# Shaping an antibody interface against BolA-like protein 2

The target is BolA-like protein 2 from a protostome, and the sequence used may cover only one domain. The site spans a helical face, neighbouring strands and adjoining loops.

Target sequence: MSITVEQLKTKLIDKLAATHVEIEDVSDGCGAKFVAKIVSSKFDGLSLLEQHRLVNEAIADEMNLIHSFRMKTMTPEKFAAESSK

The binder is an antibody Fv, whose heavy-chain and light-chain residues are marked HC and LC. Numbering runs sequentially along each chain and follows no antibody scheme.

Starting design: VH: QVQLQQSGPRLVRPSQTLSLTCAISGDSIISSSSTWSWIRQSPSRGLEWLGRTYYRSSWRNDYAVSVKSRITVNPDTSRNQFTLQLNSVTPEDTALYYCARAPSDGGTGDMGGFDYWGQGTLVTVSS VL: QSALTQPASVSGSPGQSITISCTGTSSSKLSMDFVNWYQQHPDKAPKVLLYEVDERASGVSSRFSGSKSGNTASLTISGLQAEDQADYHCSSVTTSDNVVFGGGTKLTVL

The two are predicted to dock like this:
């Protein structure tokens, strides 16, 4: 079975205490390529690459089965700032 | 400090294969923190990404659609370098060629941005 | 035609702020969340300024900032200085993980 958006969302919420997760399967539902936006307080104080590495660790098993996972990570503080225009 | 040193011929005849080499110091070609790209620049086309190679359990390659039928990017782990081969060149392939590194999270993606660049090699395709 | 459109040139005087735009075409499937910005002086390789719209690369002055709205990303240079005179490029990625660059913008400091 291919990896689903819901499987990825559930794991990110569980492992990273994510407060907002957007994931799109950009491989026409084949579970091969995803684009994501992930918001977690666990990113606070981390560089952009360190934030991405936390995500990679959280979904390491799924990462072995997908071709591409492109993500934007942010703290809740940054997410709130972008949401207020 | 990561450094990228390019080498290869500056003049290539039409229909031949353009070959360039990028030697890496200060990082490893198999690093999970990096991906390795070729990018070219010309007055008519601007900056144009050509392709990349990187290691994640096995070697992976991504190639730009515009050159996918003609391009190969090959790693050489023993020399810590990677090469560009572009087959069947025409004068439209005349450009300044760069190799470049993009930082990576160690997974299947990278940052899409290039923080270290080679010095550039101007390649002319002409009879 | 690049899938990312930039103005060919912009100009400003020292001390002013200027903004350079980078707009995805209506037919492109580019995410503007992954726009990177580069500065390129004559005869030199590009230098990355910003990752992912607004994250400054190490050592980049806070005079450089980024934003996006809809399908347009913007680079703003405040307190314009003579050394800011250069070409500026944006890039992003396709859903096929291809990198696409904008056509570039020449900034002239008067």

All structures here are modelled, so every effect on binding is a prediction rather than a measurement.

## The helical face and adjoining strands

Trial 1 combines HC Ser104Leu, HC Asp105Asn, LC Asp33Leu and LC Asp54Glu. Originally, the HC Ser104 backbone hydrogen-bonds to target Arg53 and HC Asp105 rests against target His52, while LC Asp33 and Asp54 form salt bridges with target Lys37 and Lys78. The combination is computed to be unfavorable. The binder shifts, and although LC Glu54 keeps its bridge, the links to Arg53 and Lys37 disappear. Losing these polar contacts may explain the result.

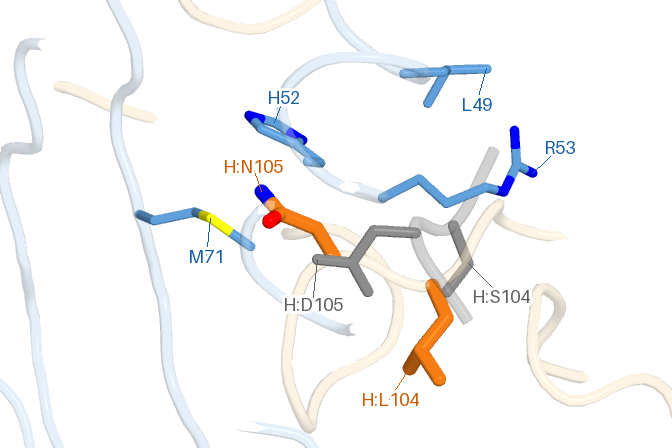
HC Asp105Asn and Ser104Leu near target Leu49, His52, Arg53 and Met71, with old side chains gray, new ones orange and target residues blue. The close-ups each come from a single predicted structure, whose polar contacts are dashed; the text follows the consensus of the predictions, so the two can differ.

Trial 2 makes HC Gly109Leu, where glycine grazes target Phe69, and LC Glu55Arg, where glutamate touches target Leu48 and pairs with Lys78. The variant comes out behind in the prediction. The leucine finds no stable partner. The arginine reaches the target Thr73 backbone but puts positive charge beside Lys78, probably turning attraction into repulsion.

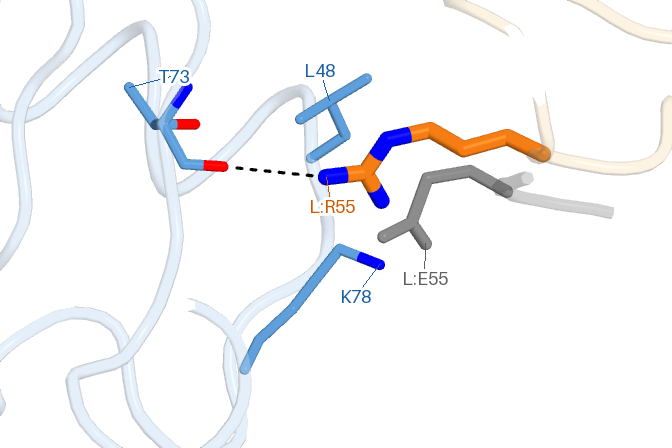
LC Glu55Arg with target Leu48, Thr73 and Lys78.

Trial 3 pairs HC Gly106Val with LC Phe34Trp. The glycine brushes target Asn56, and the phenylalanine lies across target Val35, Arg70, Met71 and Lys72. The modelled interface deteriorates. Valine reaches target Met63, but tryptophan leaves Val35, the binder moves, and the third HC loop loses hydrogen bonds to target Phe69 and Arg70. Extra bulk at either position may disturb the fit.

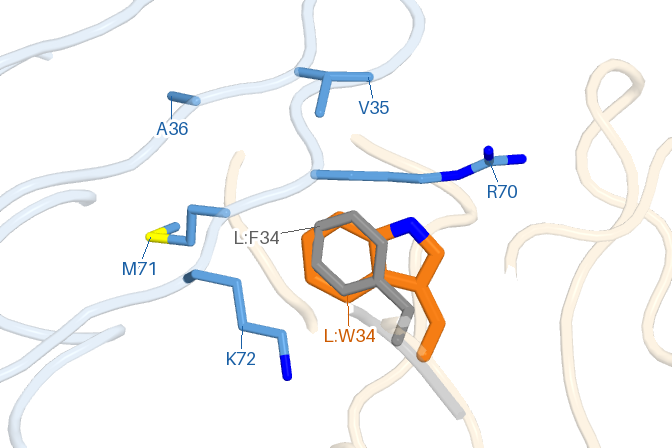
LC Phe34Trp with target Val35, Arg70, Met71 and Lys72.

Trial 4 introduces HC Ser33Asp and LC Ser31Leu. The HC serine hydrogen-bonds to target Arg53, whereas the LC serine has no lasting contact. The pair is predicted to improve binding, and both replacements are carried forward. Aspartate forms a salt bridge with Arg53, and leucine takes over contact with target Val35 from LC Phe34. Either the matched charges or the new nonpolar contact could be responsible.

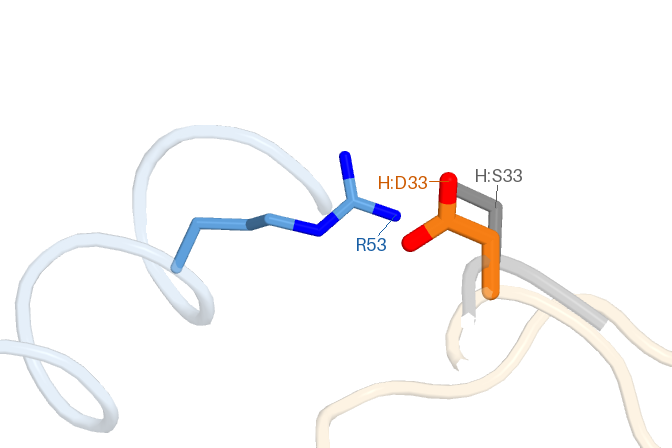
HC Ser33Asp with target Arg53.

Trial 5 makes HC Arg60Ser, HC Asp105Ser, LC Glu55Arg and LC Thr95Ala. On the target, the old residues respectively engage the His67 backbone, His52 and Asn56, Leu48 and Lys78, and Val26. The result is expected to be a weaker binder than the best design so far. HC Ser105 and LC Ala95 keep their neighbours, but hydrogen bonds to His67 and His52 vanish, along with the Lys78 bridge. These losses plausibly add up.

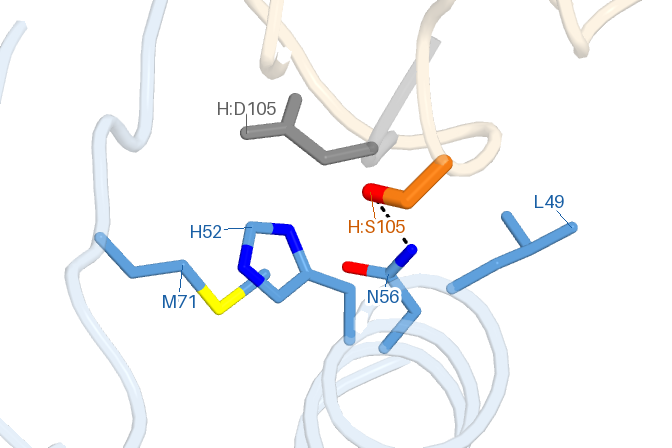
HC Asp105Ser with target Leu49, His52, Asn56 and Met71.

## The third HC loop between helix and strand

Trial 6 tests HC Arg56Lys, at a position without steady contact, and HC Thr108Tyr, where threonine leans on target Ser68. Predicted binding is essentially unchanged, and neither is retained. Tyrosine reaches target Met63, a gain perhaps offset as HC Met111 leaves target Leu49 and LC Asp33 loses its bridge to target Lys37.

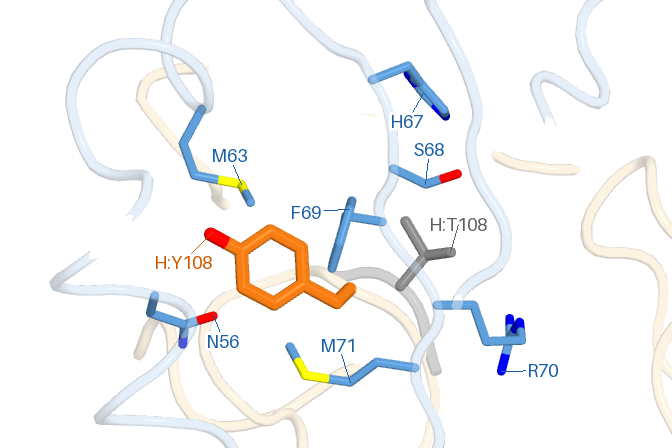
HC Thr108Tyr with target Met63, Ser68, Phe69 and Arg70.

Trial 7 joins HC Gly109Trp to LC Val93Asp. The glycine has no regular partner, while the valine touches target Arg70. The variant comes out level in the prediction and is set aside. Tryptophan now lies against Arg70, but the new aspartate does not engage it and HC Asp110 loses its bridge to it, suggesting an even exchange.

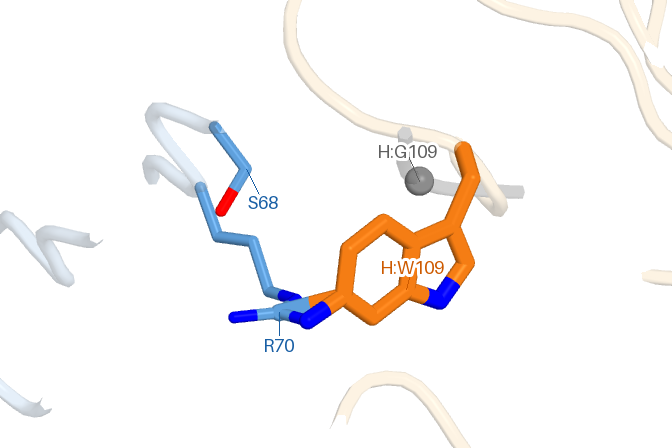
HC Gly109Trp with target Ser68 and Arg70.

Trial 8 alters the HC with Arg60Tyr, Thr108Tyr, Gly109Leu and Met111Phe. Beforehand, Arg60 bonds to the target His67 backbone, Thr108 meets target Ser68, Gly109 is unengaged, and Met111 covers target Leu48, Leu49 and His52. The modelled interface improves, and this becomes the best design so far.

HC Phe111 covers the same patch, HC Tyr108 settles against target His52 and Arg70, and HC Gly107 gains a hydrogen bond between its backbone and that of target Phe69. HC Tyr60 and Leu109 make no stable contact. The rings at 108 and 111 may seat the loop better, although no single replacement can be credited.

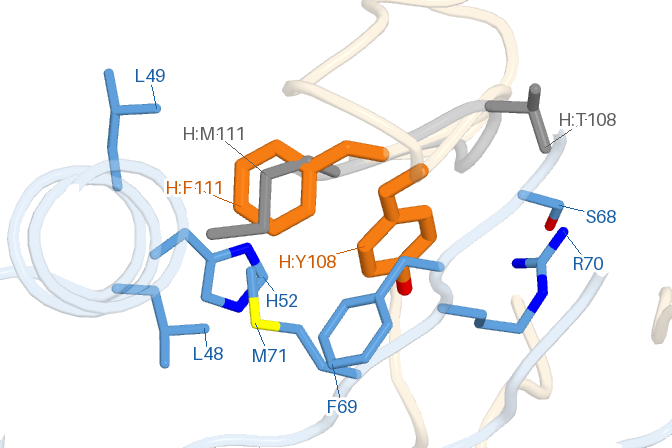
HC Thr108Tyr and Met111Phe with target Leu48, Leu49, His52 and Arg70.

Trial 9 combines HC Arg56Lys with HC Asp105Leu. The arginine lacks a steady partner, while the aspartate hydrogen-bonds to target His52 and Asn56. Together they are predicted to impair binding. Leucine spreads over target Leu49, His52, Arg53 and Asn56, and lysine bonds to the backbone of target Met63 and Ile66. However, HC Gly107 loses its backbone bond and HC Tyr108 leaves His52 and Arg70, a rearrangement that may cost more than the new contacts supply.

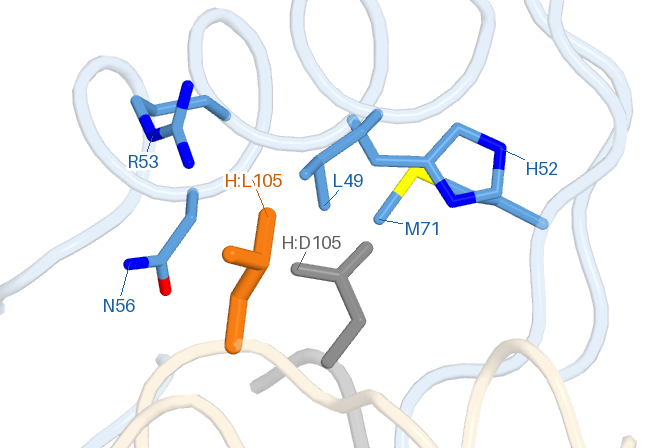
HC Asp105Leu with target Leu49, His52, Arg53 and Asn56.

## The strand surface

Trial 10 alters the LC with Phe34Asp, Tyr51Val, Asp54Trp and Asp97Pro. Phe34 lies on the target strands, the framework residue Tyr51 touches target Leu48, Asp54 sits near the like charge of target Glu82, and Asp97 bonds to target Ser68 and Arg70. The set is computed to be strongly unfavorable. The binder can no longer be placed reliably, so new contacts cannot be described. Removing aromatic packing and a salt bridge together is a plausible cause.

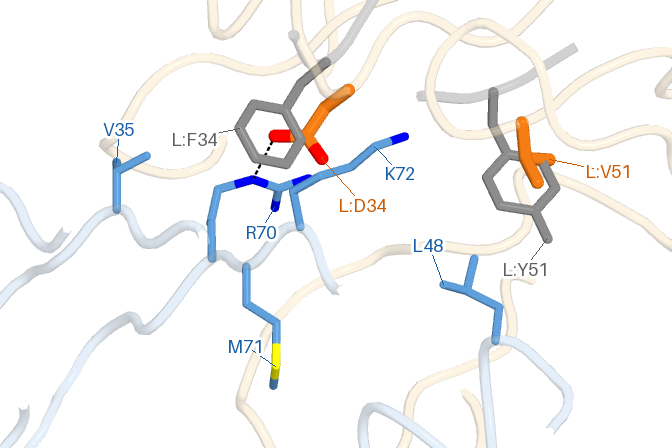
LC Phe34Asp and Tyr51Val with target Val35, Leu48, Arg70, Met71 and Lys72.

Trial 11 makes HC Arg56Met, at an unengaged position, and LC Leu31Phe, where leucine now only skims target Val35 and Arg70. The design comes out behind in the prediction. Methionine finds no partner, and phenylalanine contacts target Glu24 and Val35. These contacts do not clearly explain the decline.

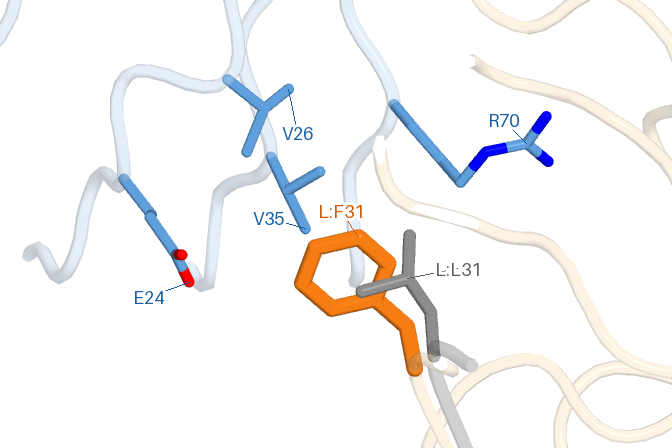
LC Leu31Phe with target Glu24, Val26, Val35 and Arg70.

Trial 12 introduces HC Gly106Phe and the reversion HC Tyr108Thr. The glycine lightly touches target Asn56, and the tyrosine rests on target His52 and Arg70. A weaker binder is expected. Phenylalanine reaches target Met63 and threonine bonds to the target Phe69 backbone, but the tyrosine's packing is gone and LC contacts with target Val35 and Lys72 are lost. Removing the ring at 108, enlarging 106, or both may be at fault.

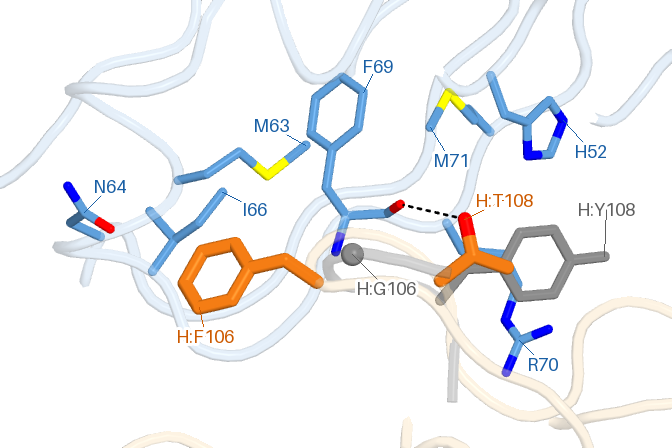
HC Tyr108Thr and Gly106Phe with target His52, Met63, Phe69 and Arg70.

Trial 13 applies HC Gly107Ile and HC Tyr108Phe to the glycine that bonds with target Phe69 and the tyrosine beside target His52 and Arg70. The modelled interface deteriorates. Isoleucine touches target Met63, Ile66, Ser68 and Phe69 but lacks the backbone bond, and phenylalanine moves to target Met71. Added nonpolar contact apparently fails to compensate for the altered seating of the loop.

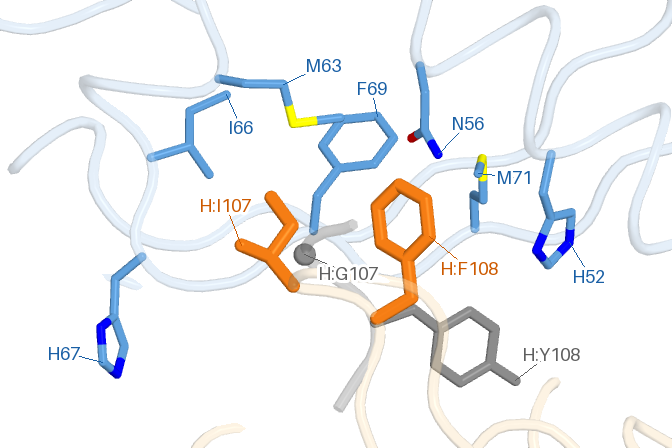
HC Gly107Ile and Tyr108Phe with target His52, Met63, Ile66, Phe69 and Met71.

## The leucine patch and the LC rim

Trial 14 pairs LC Glu55Val with LC Thr95Trp. The glutamate touches target Leu48 and bridges to Lys78, while the threonine meets target Val26. The pair is computed to be unfavorable. Both new residues keep the nonpolar contacts, but the bridge disappears, as does a hydrogen bond from the LC Glu52 backbone to target Lys72. Tryptophan gains no new partner, so the polar losses probably go uncompensated.

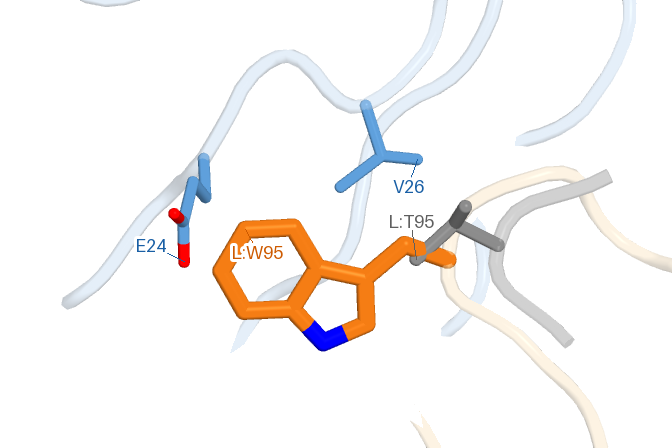
LC Thr95Trp with target Glu24 and Val26.

Trial 15 combines HC Asp105Leu and LC Glu55Tyr. The aspartate bonds to target His52 and Asn56, and the glutamate engages target Leu48 and Lys78. This variant comes out ahead in the prediction, and both replacements are kept. Leucine lies against target Leu49 and His52, while tyrosine touches Leu48 and hydrogen-bonds to Lys78. Unlike in trial 9, HC Gly107 and Tyr108 hold their contacts, which suggests that the value of HC Leu105 depends on the accompanying replacement.

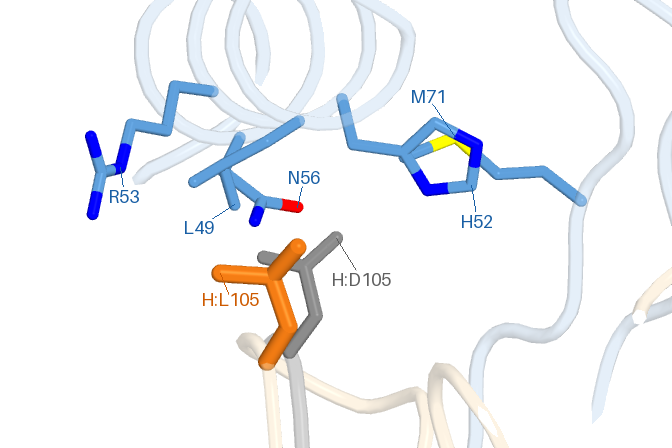
HC Asp105Leu with target Leu49, His52, Arg53, Asn56 and Met71.

## The whole interface

The design from trial 15 is the best overall. It comes out far ahead of the start in the prediction, with a confidently modelled interface. It carries HC Ser33Asp, Arg60Tyr, Asp105Leu, Thr108Tyr, Gly109Leu and Met111Phe, together with LC Ser31Leu and Glu55Tyr.

Final design: VH: QVQLQQSGPRLVRPSQTLSLTCAISGDSIISSDSTWSWIRQSPSRGLEWLGRTYYRSSWYNDYAVSVKSRITVNPDTSRNQFTLQLNSVTPEDTALYYCARAPSLGGYLDFGGFDYWGQGTLVTVSS VL: QSALTQPASVSGSPGQSITISCTGTSSSKLLMDFVNWYQQHPDKAPKVLLYEVDYRASGVSSRFSGSKSGNTASLTISGLQAEDQADYHCSSVTTSDNVVFGGGTKLTVL

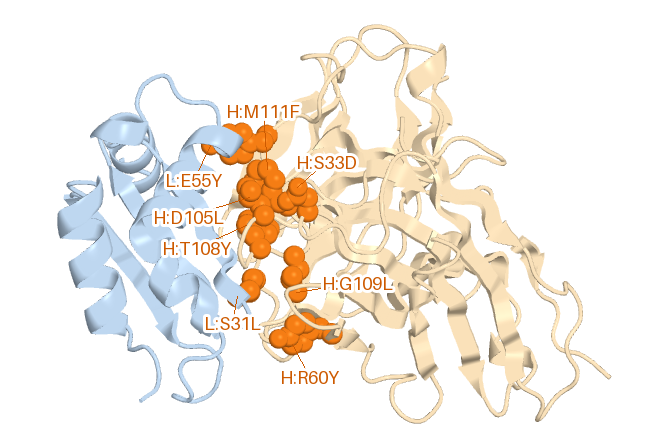
The final complex, with the target pale blue, the binder pale orange and side chains that differ from the start as orange spheres.

The predictions favor nonpolar and aromatic cover over target Leu48, Leu49 and His52, supplied by HC Leu105 and Phe111 and by LC Tyr51 and Tyr55. Along the strands, they favor phenylalanine at LC 34, leucine at LC 31, a tyrosine at HC 108 spanning target His52 and Arg70, and a glycine at HC 107 bonding to the target Phe69 backbone.

They also favor acidic or hydrogen-bonding partners for the target's basic residues: HC Asp110 for Arg70, LC Asp97 for Lys33 and Arg70, and LC Asp54 and Tyr55 for Lys78. Support for HC Asp33 is less certain, since its bridge to target Arg53 is absent from the final model.

The predictions count against arginine or valine at LC 55, bulk at HC 106 or 107, and stripping the LC of its aromatic and acidic contacts. Because every replacement is tested alongside others, these preferences remain inferences. Overall, the favored designs add packing while preserving the backbone bond to target Phe69 and the polar contacts around it.